# Shaping a minibinder against a chemotaxis protein

The starting design is a 76-residue minibinder that rests three helices against its target, a chemotaxis protein from Betaproteobacteria (possibly a single domain of it).

Target sequence: MSEPAWLSYAGAITGTIGAITGIAGATMGYISYRRSGQMKALDLRLELRKAVNELRTAVQNLPSLLERAKNSHTAVASAIGHLGSGALQQWLSECEADLSAAKTLEAEVPDPSANYEHLAHSELETKLVAVHSLQSKATRLSEKYHAALAADDKEREQIRADVRVRTQAKL

Starting binder: DLEELWNEMLKEYQRRRAKFKGDDEDEAKVLKEMDDYNARMYRLILLLEEDPDDDYMKMRKELIKEVREFMKENKN

Predicted complex (target, then binder):
């Protein structure tokens, strides 16, 4: 046995250690990559559940809001003798269409028992975008009719002030 | 009960308005009188919410009688 033969064995040992270290590093990198993807999907599932719950609440509040707005606007129109007006009829028609739209939104709200565990990251993102789109529609209706109620409140204050002056002058 | 009567008249107005074809002058007159009564009732409701004065309560009592008489005479 000569020194060259020993050096060949040292080279083979070093090469083997390098290959094992390289495989271990690649394995650790793959495991870390998979865990990062699983944590991202978990975050999206939680975010989606939260967004669905917020949507459900917003949509559930719409029918009562629209009924209040309808009653309010009809009352104000009555006070100024406009029950037979085309403007009121158009307003009521638009309100009825918006109530129908709110019922459609309610039907589109995801089932609270839905299981998202089997969905890929891209599928979760797609569902979240869809839920946010529905939320925007629900928010638009809510803002429209809260603004309508606020405008009617201001009109009622003007009517009350006017009626008080006229009634006191007559008494 | 003024608020109840106002709601009743409003409901009856909407029912008759839906059937109204525009060519019946007698029905058009009744619908206008119903609209006028609803306006008077709601204005008084608003006034009473702020100030339940004895004079306003007397006006309330008289208006209720007048509206009920009108509804009896124009039952459809």

Binder helix 1 lies against the target's Thr74, Ala75, Leu83 and Gly84. Helix 2 runs from that patch, past Ala79, to a target helix bearing Arg156, Ile159, Arg160, Val163 and Arg164. Helix 3 meets the target's Thr167. Below, residues numbered 74 or higher are the target's, and the rest are the binder's.

All structures and outcomes here are computed predictions, with no binding measured.

## Round 1

Q: What do W6Y in helix 1 and the loop mutations D23G and D51E do?

A: They are predicted to destabilize the complex severely, leaving no reliable binding arrangement. Trp6 originally covers the target's Ala75 and Asp51 pairs with Arg164, so a smaller ring or longer acid may fit poorly.

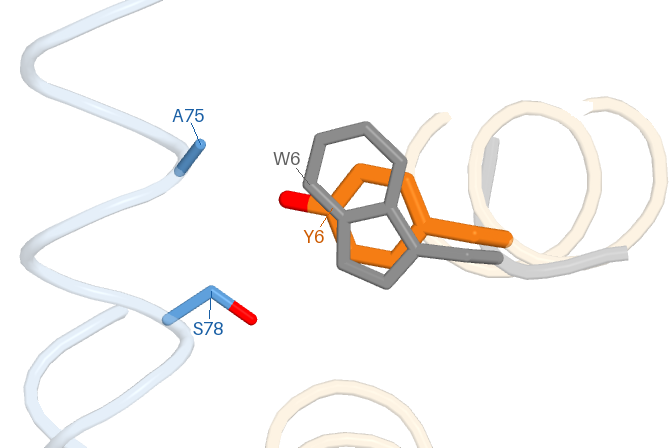
W6Y beside Ala75 and Ser78, with the old side chain gray, the new one orange and target residues blue. Each close-up shows one of several predicted models, with close polar atoms joined by dashes; the text goes by what most predictions agree on, which may be fewer bonds.

## Round 2

Q: What about D23G alone?

A: Predicted binding is essentially unchanged, and the starting design stays. Neither aspartate nor glycine here keeps hold of the target, which points to the other mutations as the trouble in round 1.

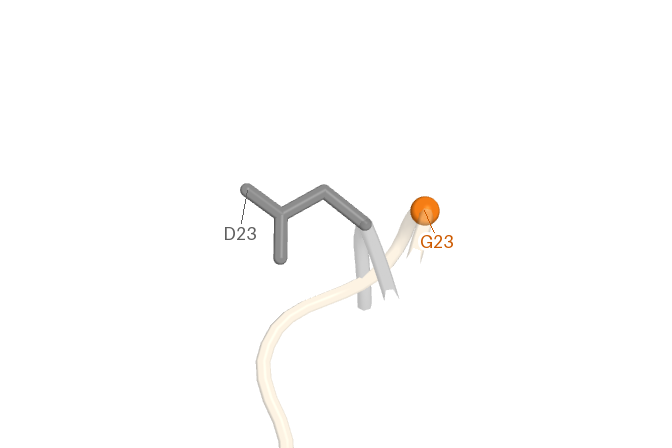
D23G, with no target residue near enough to draw.

## Round 3

Q: How do Y42A and R43M in helix 2 fare with D55A in helix 3?

A: The trio is predicted to impair binding greatly, and the binder cannot be placed with confidence. Alanine removes the ring covering the target's Ala75 and Ala79, while methionine's side chain cannot replace Arg43's hydrogen bond to the Ala79 backbone. Asp55 only grazes Leu171 beforehand.

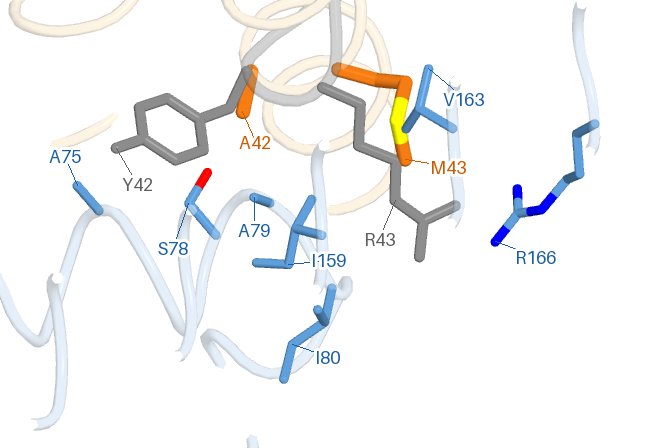
R43M and Y42A near Ala75, Ala79, Val163 and Arg166.

## Round 4

Q: What follows from L10N and R17S in helix 1, plus D35W in helix 2?

A: A large destabilization is predicted, with no dependable model of the complex. Asparagine puts a polar group where Leu10 meets the target's Thr74 and Leu83, and tryptophan may crowd Asp35's spot beside Gly81. Arg17 only brushes Gly84 beforehand.

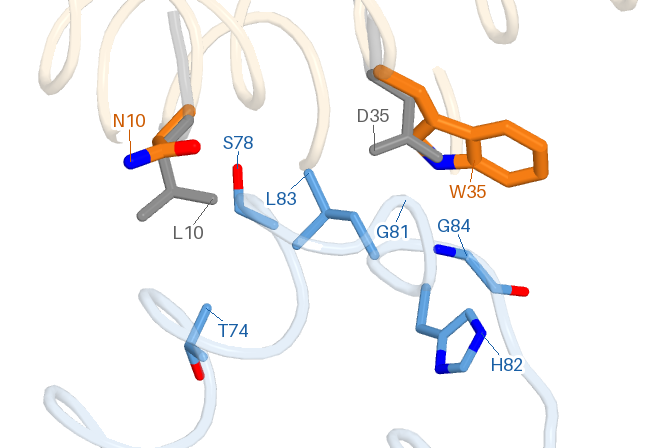
D35W and L10N near Thr74, Gly81 and Leu83.

## Round 5

Q: What happens with L10S, Y13S and R43T?

A: These are predicted to impair binding sharply, and the binder's position becomes uncertain. Small serines replace Leu10 and Tyr13, which both cover the target's Leu83. Threonine may also be too short to reach Ala79 as Arg43 does.

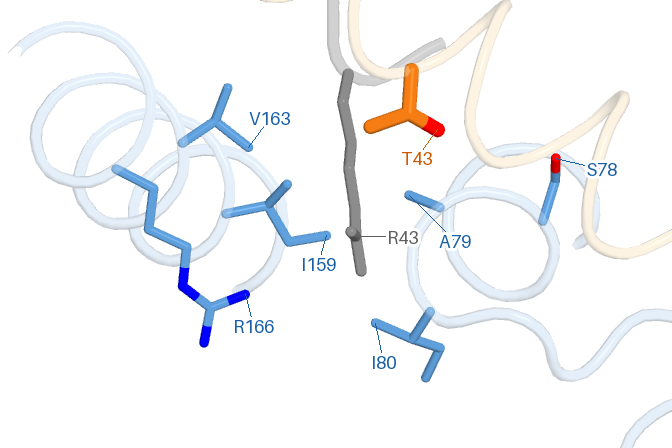
R43T, overlaid on the earlier design's pose, near Ala79, Val163 and Arg166.

## Round 6

Q: What do L2F and Q14F in helix 1 do alongside N38L in helix 2?

A: They are predicted to stabilize the complex greatly, giving a new best design so far. Gln14 merely skims the target's Thr74, whereas Phe14 lies against both Thr74 and Leu83. Leu38 keeps Asn38's contact with Leu83 but makes it nonpolar, and position 2 stays off the interface.

Better burial of Leu83 plausibly outweighs the packing lost at Asp35 and Tyr42, though no single mutation can be credited.

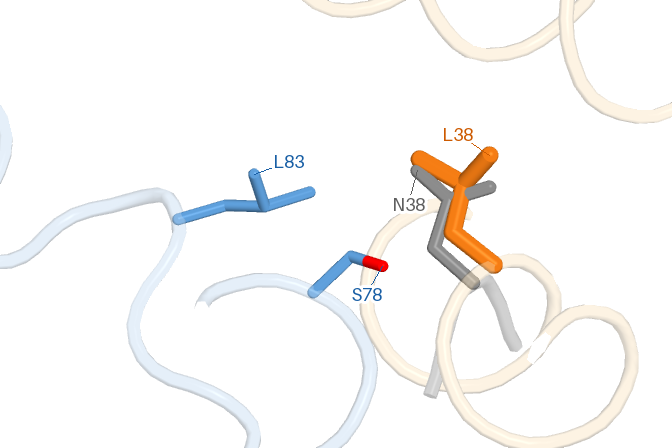
N38L beside Ser78 and Leu83.

## Round 7

Q: With those carried forward, how do D35E, L46R and L47H in helix 2 fare?

A: Predicted binding is badly impaired, and no trustworthy arrangement emerges. Asp35 makes only glancing contact, but Leu46 sits against the target's Arg156 and Ile159, and Leu47 against Val163 and Arg164. Polar replacements probably spoil this packing, and Arg46 adds positive charge among arginines.

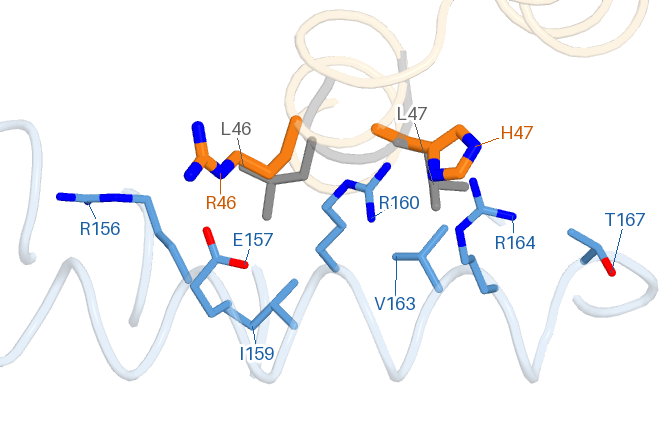
L46R and L47H near Arg156, Ile159, Arg160, Val163 and Arg164.

## Round 8

Q: What about A39Q, L46I and E49H, all in helix 2?

A: The set is predicted to impair binding. Gln39 adds a hydrogen bond to the target's Ala79 backbone, and Ile46 retains leucine's contacts. His49, however, gives up Glu49's salt bridge to Arg160, a plausible but unproven cause.

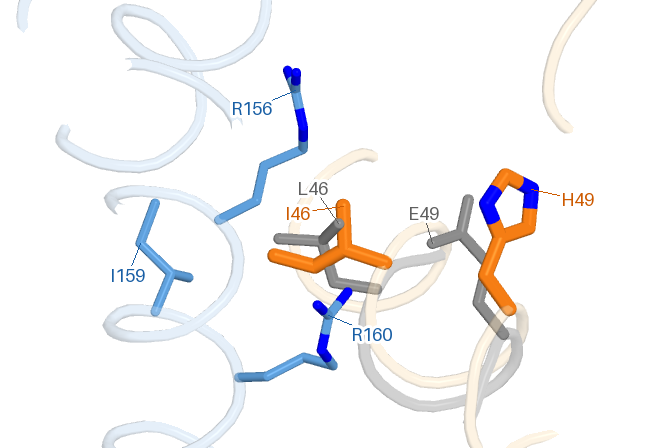
L46I and E49H beside Arg156, Ile159 and Arg160.

## Round 9

Q: What does R43Q, in helix 2, do by itself?

A: It is predicted to improve binding and joins the best design so far. Arg43 holds a positive charge close to the target's Arg166. Neutral Gln43 hydrogen-bonds to that arginine instead, while keeping the Ala79 backbone bond and the Val163 contact. Trading repulsion for a hydrogen bond likely explains the gain.

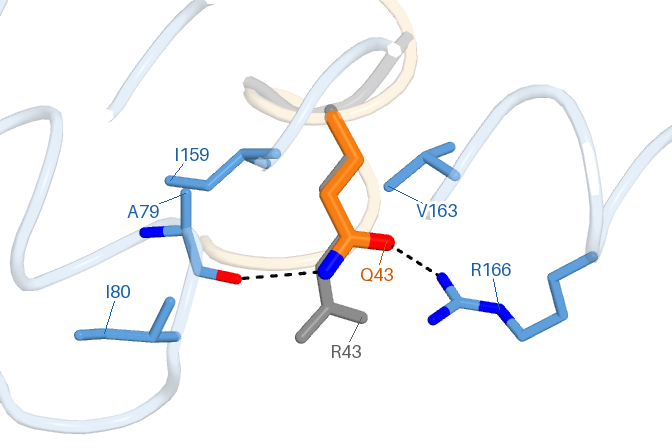
R43Q among Ala79, Val163 and Arg166.

## Round 10

Q: What is the effect of L46K?

A: The complex is predicted to be strongly destabilized. Leu46 nestles against the target's Arg156, Ile159 and Arg160, but Lys46 makes no lasting contact, and the Glu49 salt bridge to Arg160 disappears. Arginine stems offer a greasy surface to leucine, while their charged tips probably repel lysine.

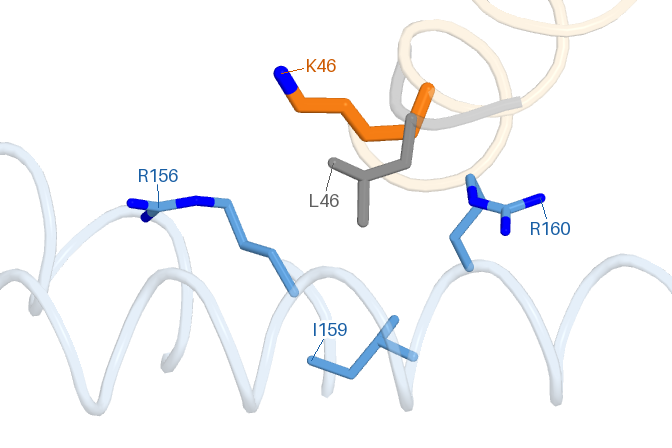
L46K beside Arg156, Ile159 and Arg160.

## Round 11

Q: And L46P at the same position?

A: This too is predicted to impair binding severely, leaving the placement unresolved. Proline lacks leucine's reach and probably distorts helix 2 where its backbone hydrogen-bonds to the target's Arg160.

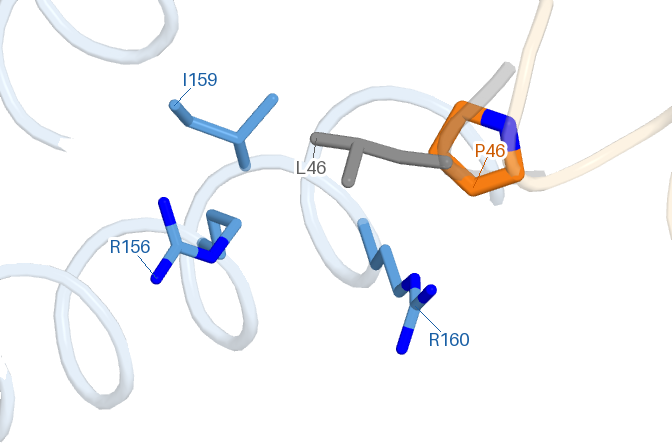
L46P beside Arg156, Ile159 and Arg160.

## Round 12

Q: How does the binder respond to L10T, Y13L and Q43R?

A: A large destabilization is predicted. Thr10 loses the target's Leu83 and only skims Thr74. Leu13 still meets Leu83 but lacks tyrosine's bond to Gly84, and Phe14 slips off Leu83. Arg43 restores the like charge near Arg166, so both ends of the site probably suffer.

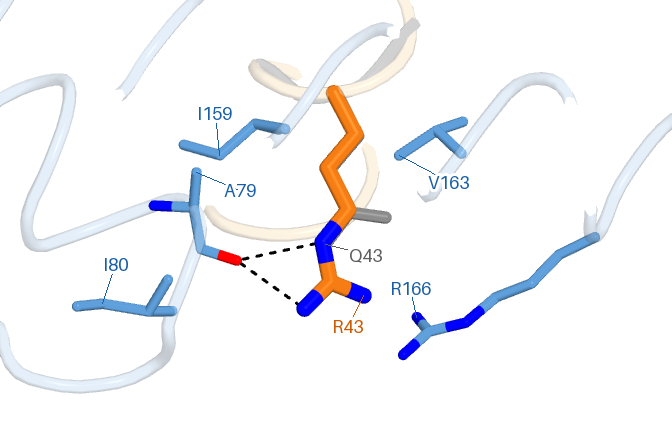
Q43R among Ala79, Val163 and Arg166.

## Round 13

Q: What comes of W6Q, L46V and D55W, one in each helix?

A: Together they are predicted to impair binding greatly. Gln6 leaves the target's Ala75 uncovered, and the shorter Val46 no longer reaches Ile159. Trp55 adds contact with Thr167 while keeping Leu171, apparently too little to compensate.

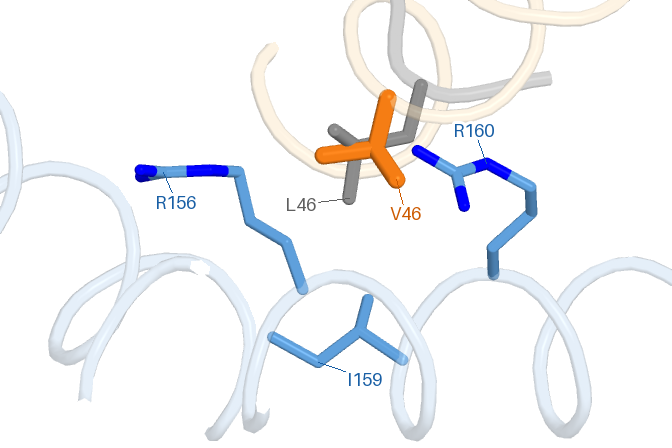
L46V beside Arg156, Ile159 and Arg160.

## Round 14

Q: What do W6F, R17K and A39S do?

A: Predicted stability hardly moves, and they are not adopted. Phe6 still covers the target's Ala75, and Ser39 hydrogen-bonds to the Ser78 and Ala79 backbones. Lys17 loses the bond Arg17 has been making to Gly84, and Tyr13's goes too. Gains and losses may cancel.

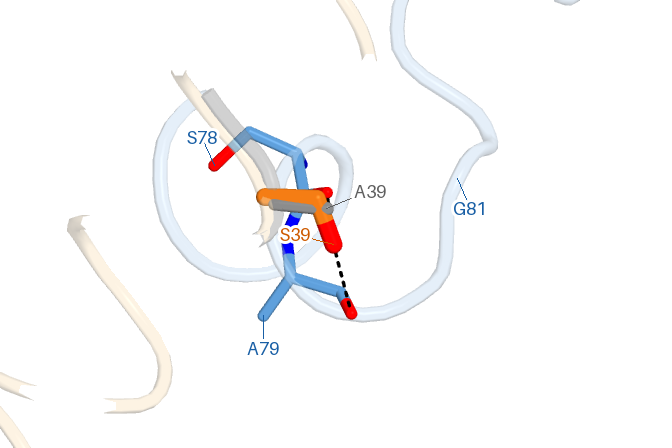
A39S near Ser78, Ala79 and Gly81.

## Round 15

Q: How do L10S, Y42E and E50R fare?

A: They are predicted to destabilize the complex drastically, with no credible binding mode. Leu10's nonpolar bulk and Tyr42's ring both go. Arg50 also puts a positive charge where Glu50 pairs with the target's Arg164. Any of these could be responsible.

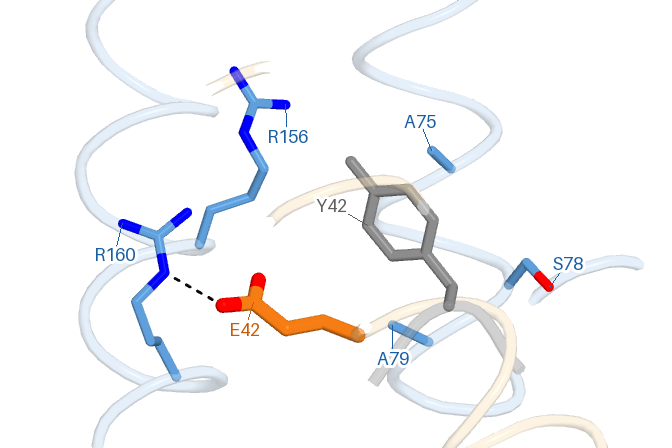
Y42E near Ala75, Ala79, Arg156 and Arg160.

## Round 16

Q: What about L10V, D35M and Y42K?

A: Predicted binding is heavily impaired. The binder sits differently, and none of the new side chains holds a steady contact. Losing Leu10's grip on the target's Leu83 and Tyr42's on Ala75 and Ala79 may unseat it, though the shift obscures individual effects.

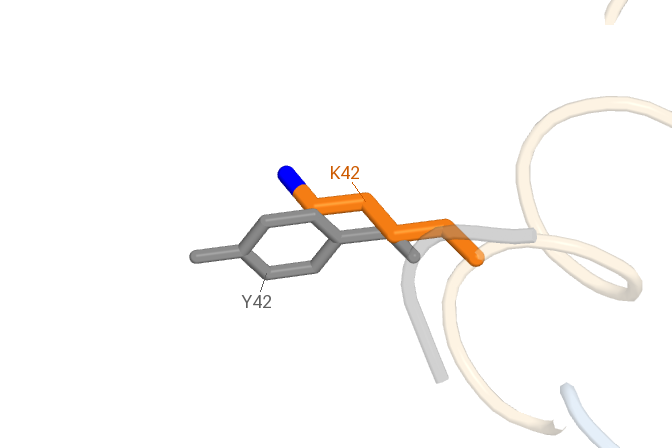
Y42K, with the old binder superimposed on the new pose and no target residue near enough to draw.

## Round 17

Q: What does L47D, in helix 2, do alone?

A: It is predicted to destabilize the complex substantially. Asp47 forms a salt bridge with the target's Arg164 but abandons leucine's packing against Val163, Arg164 and Thr167. Glu49 also switches from Arg160 to Arg164. Nonpolar coverage seems to matter more here than an extra charge pair.

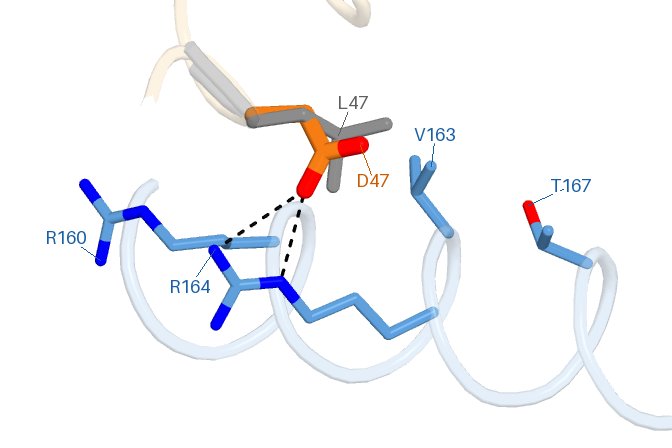
L47D near Arg160, Val163, Arg164 and Thr167.

## Round 18

Q: What follows from Y13F, D35P and Y56F?

A: Predicted binding stays about level, and the mutations are not kept. Phe13 and Phe56 still meet the target's Leu83 and Thr167 without the tyrosines' hydrogen bonds to Gly84 and Gln168. Pro35 leaves Gly81 and grazes Ser78. The rings may matter more than their hydroxyls, although a new Asp51 salt bridge to Arg164 could mask a loss.

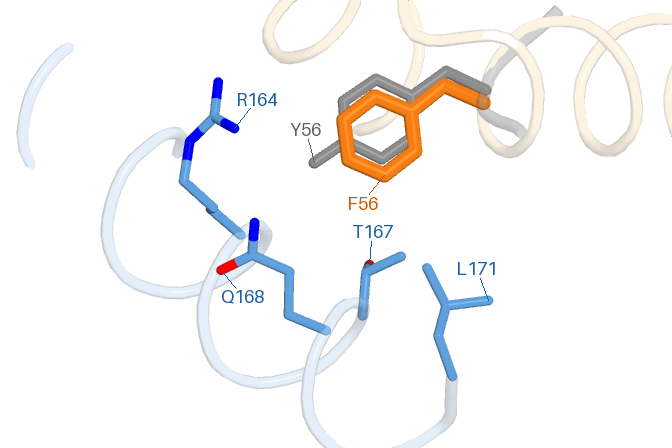
Y56F near Thr167, Gln168 and Leu171.

## What this target wants

The best design overall comes from round 9 and carries L2F, Q14F, N38L and R43Q. Its interface is modelled with confidence, and it is predicted to bind far better than the start.

Final binder: DFEELWNEMLKEYFRRRAKFKGDDEDEAKVLKEMDDYLARMYQLILLLEEDPDDDYMKMRKELIKEVREFMKENKN

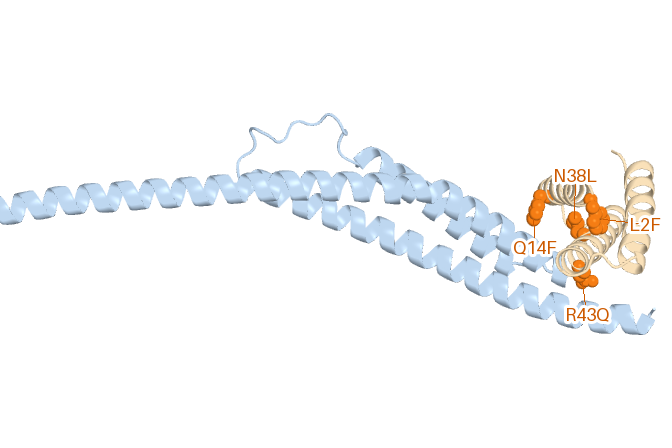
The final complex, with the target pale blue, the binder pale orange and the mutated side chains as orange spheres.

The predictions favor a nonpolar cluster around the target's Leu83, built from the binder's Leu10, Phe14, Leu38 and an aromatic residue at 13. Rings at binder positions 6 and 42 cover Ala75, with Tyr42 also spanning Ala79 and Arg156. Most of this evidence comes from combined mutations.

Single mutations speak more clearly along the target's arginine-rich helix, favoring leucines at binder positions 46 and 47 and neutral glutamine at 43, facing Arg166. Glu49 and Glu50 supply matching charges for Arg160 and Arg164, while binder helix 3 covers Thr167.

The predictions argue against shrinking Leu10, putting lysine or proline at 46, placing positive charges beside the target's arginines, or trading Leu47's nonpolar contact for a salt bridge.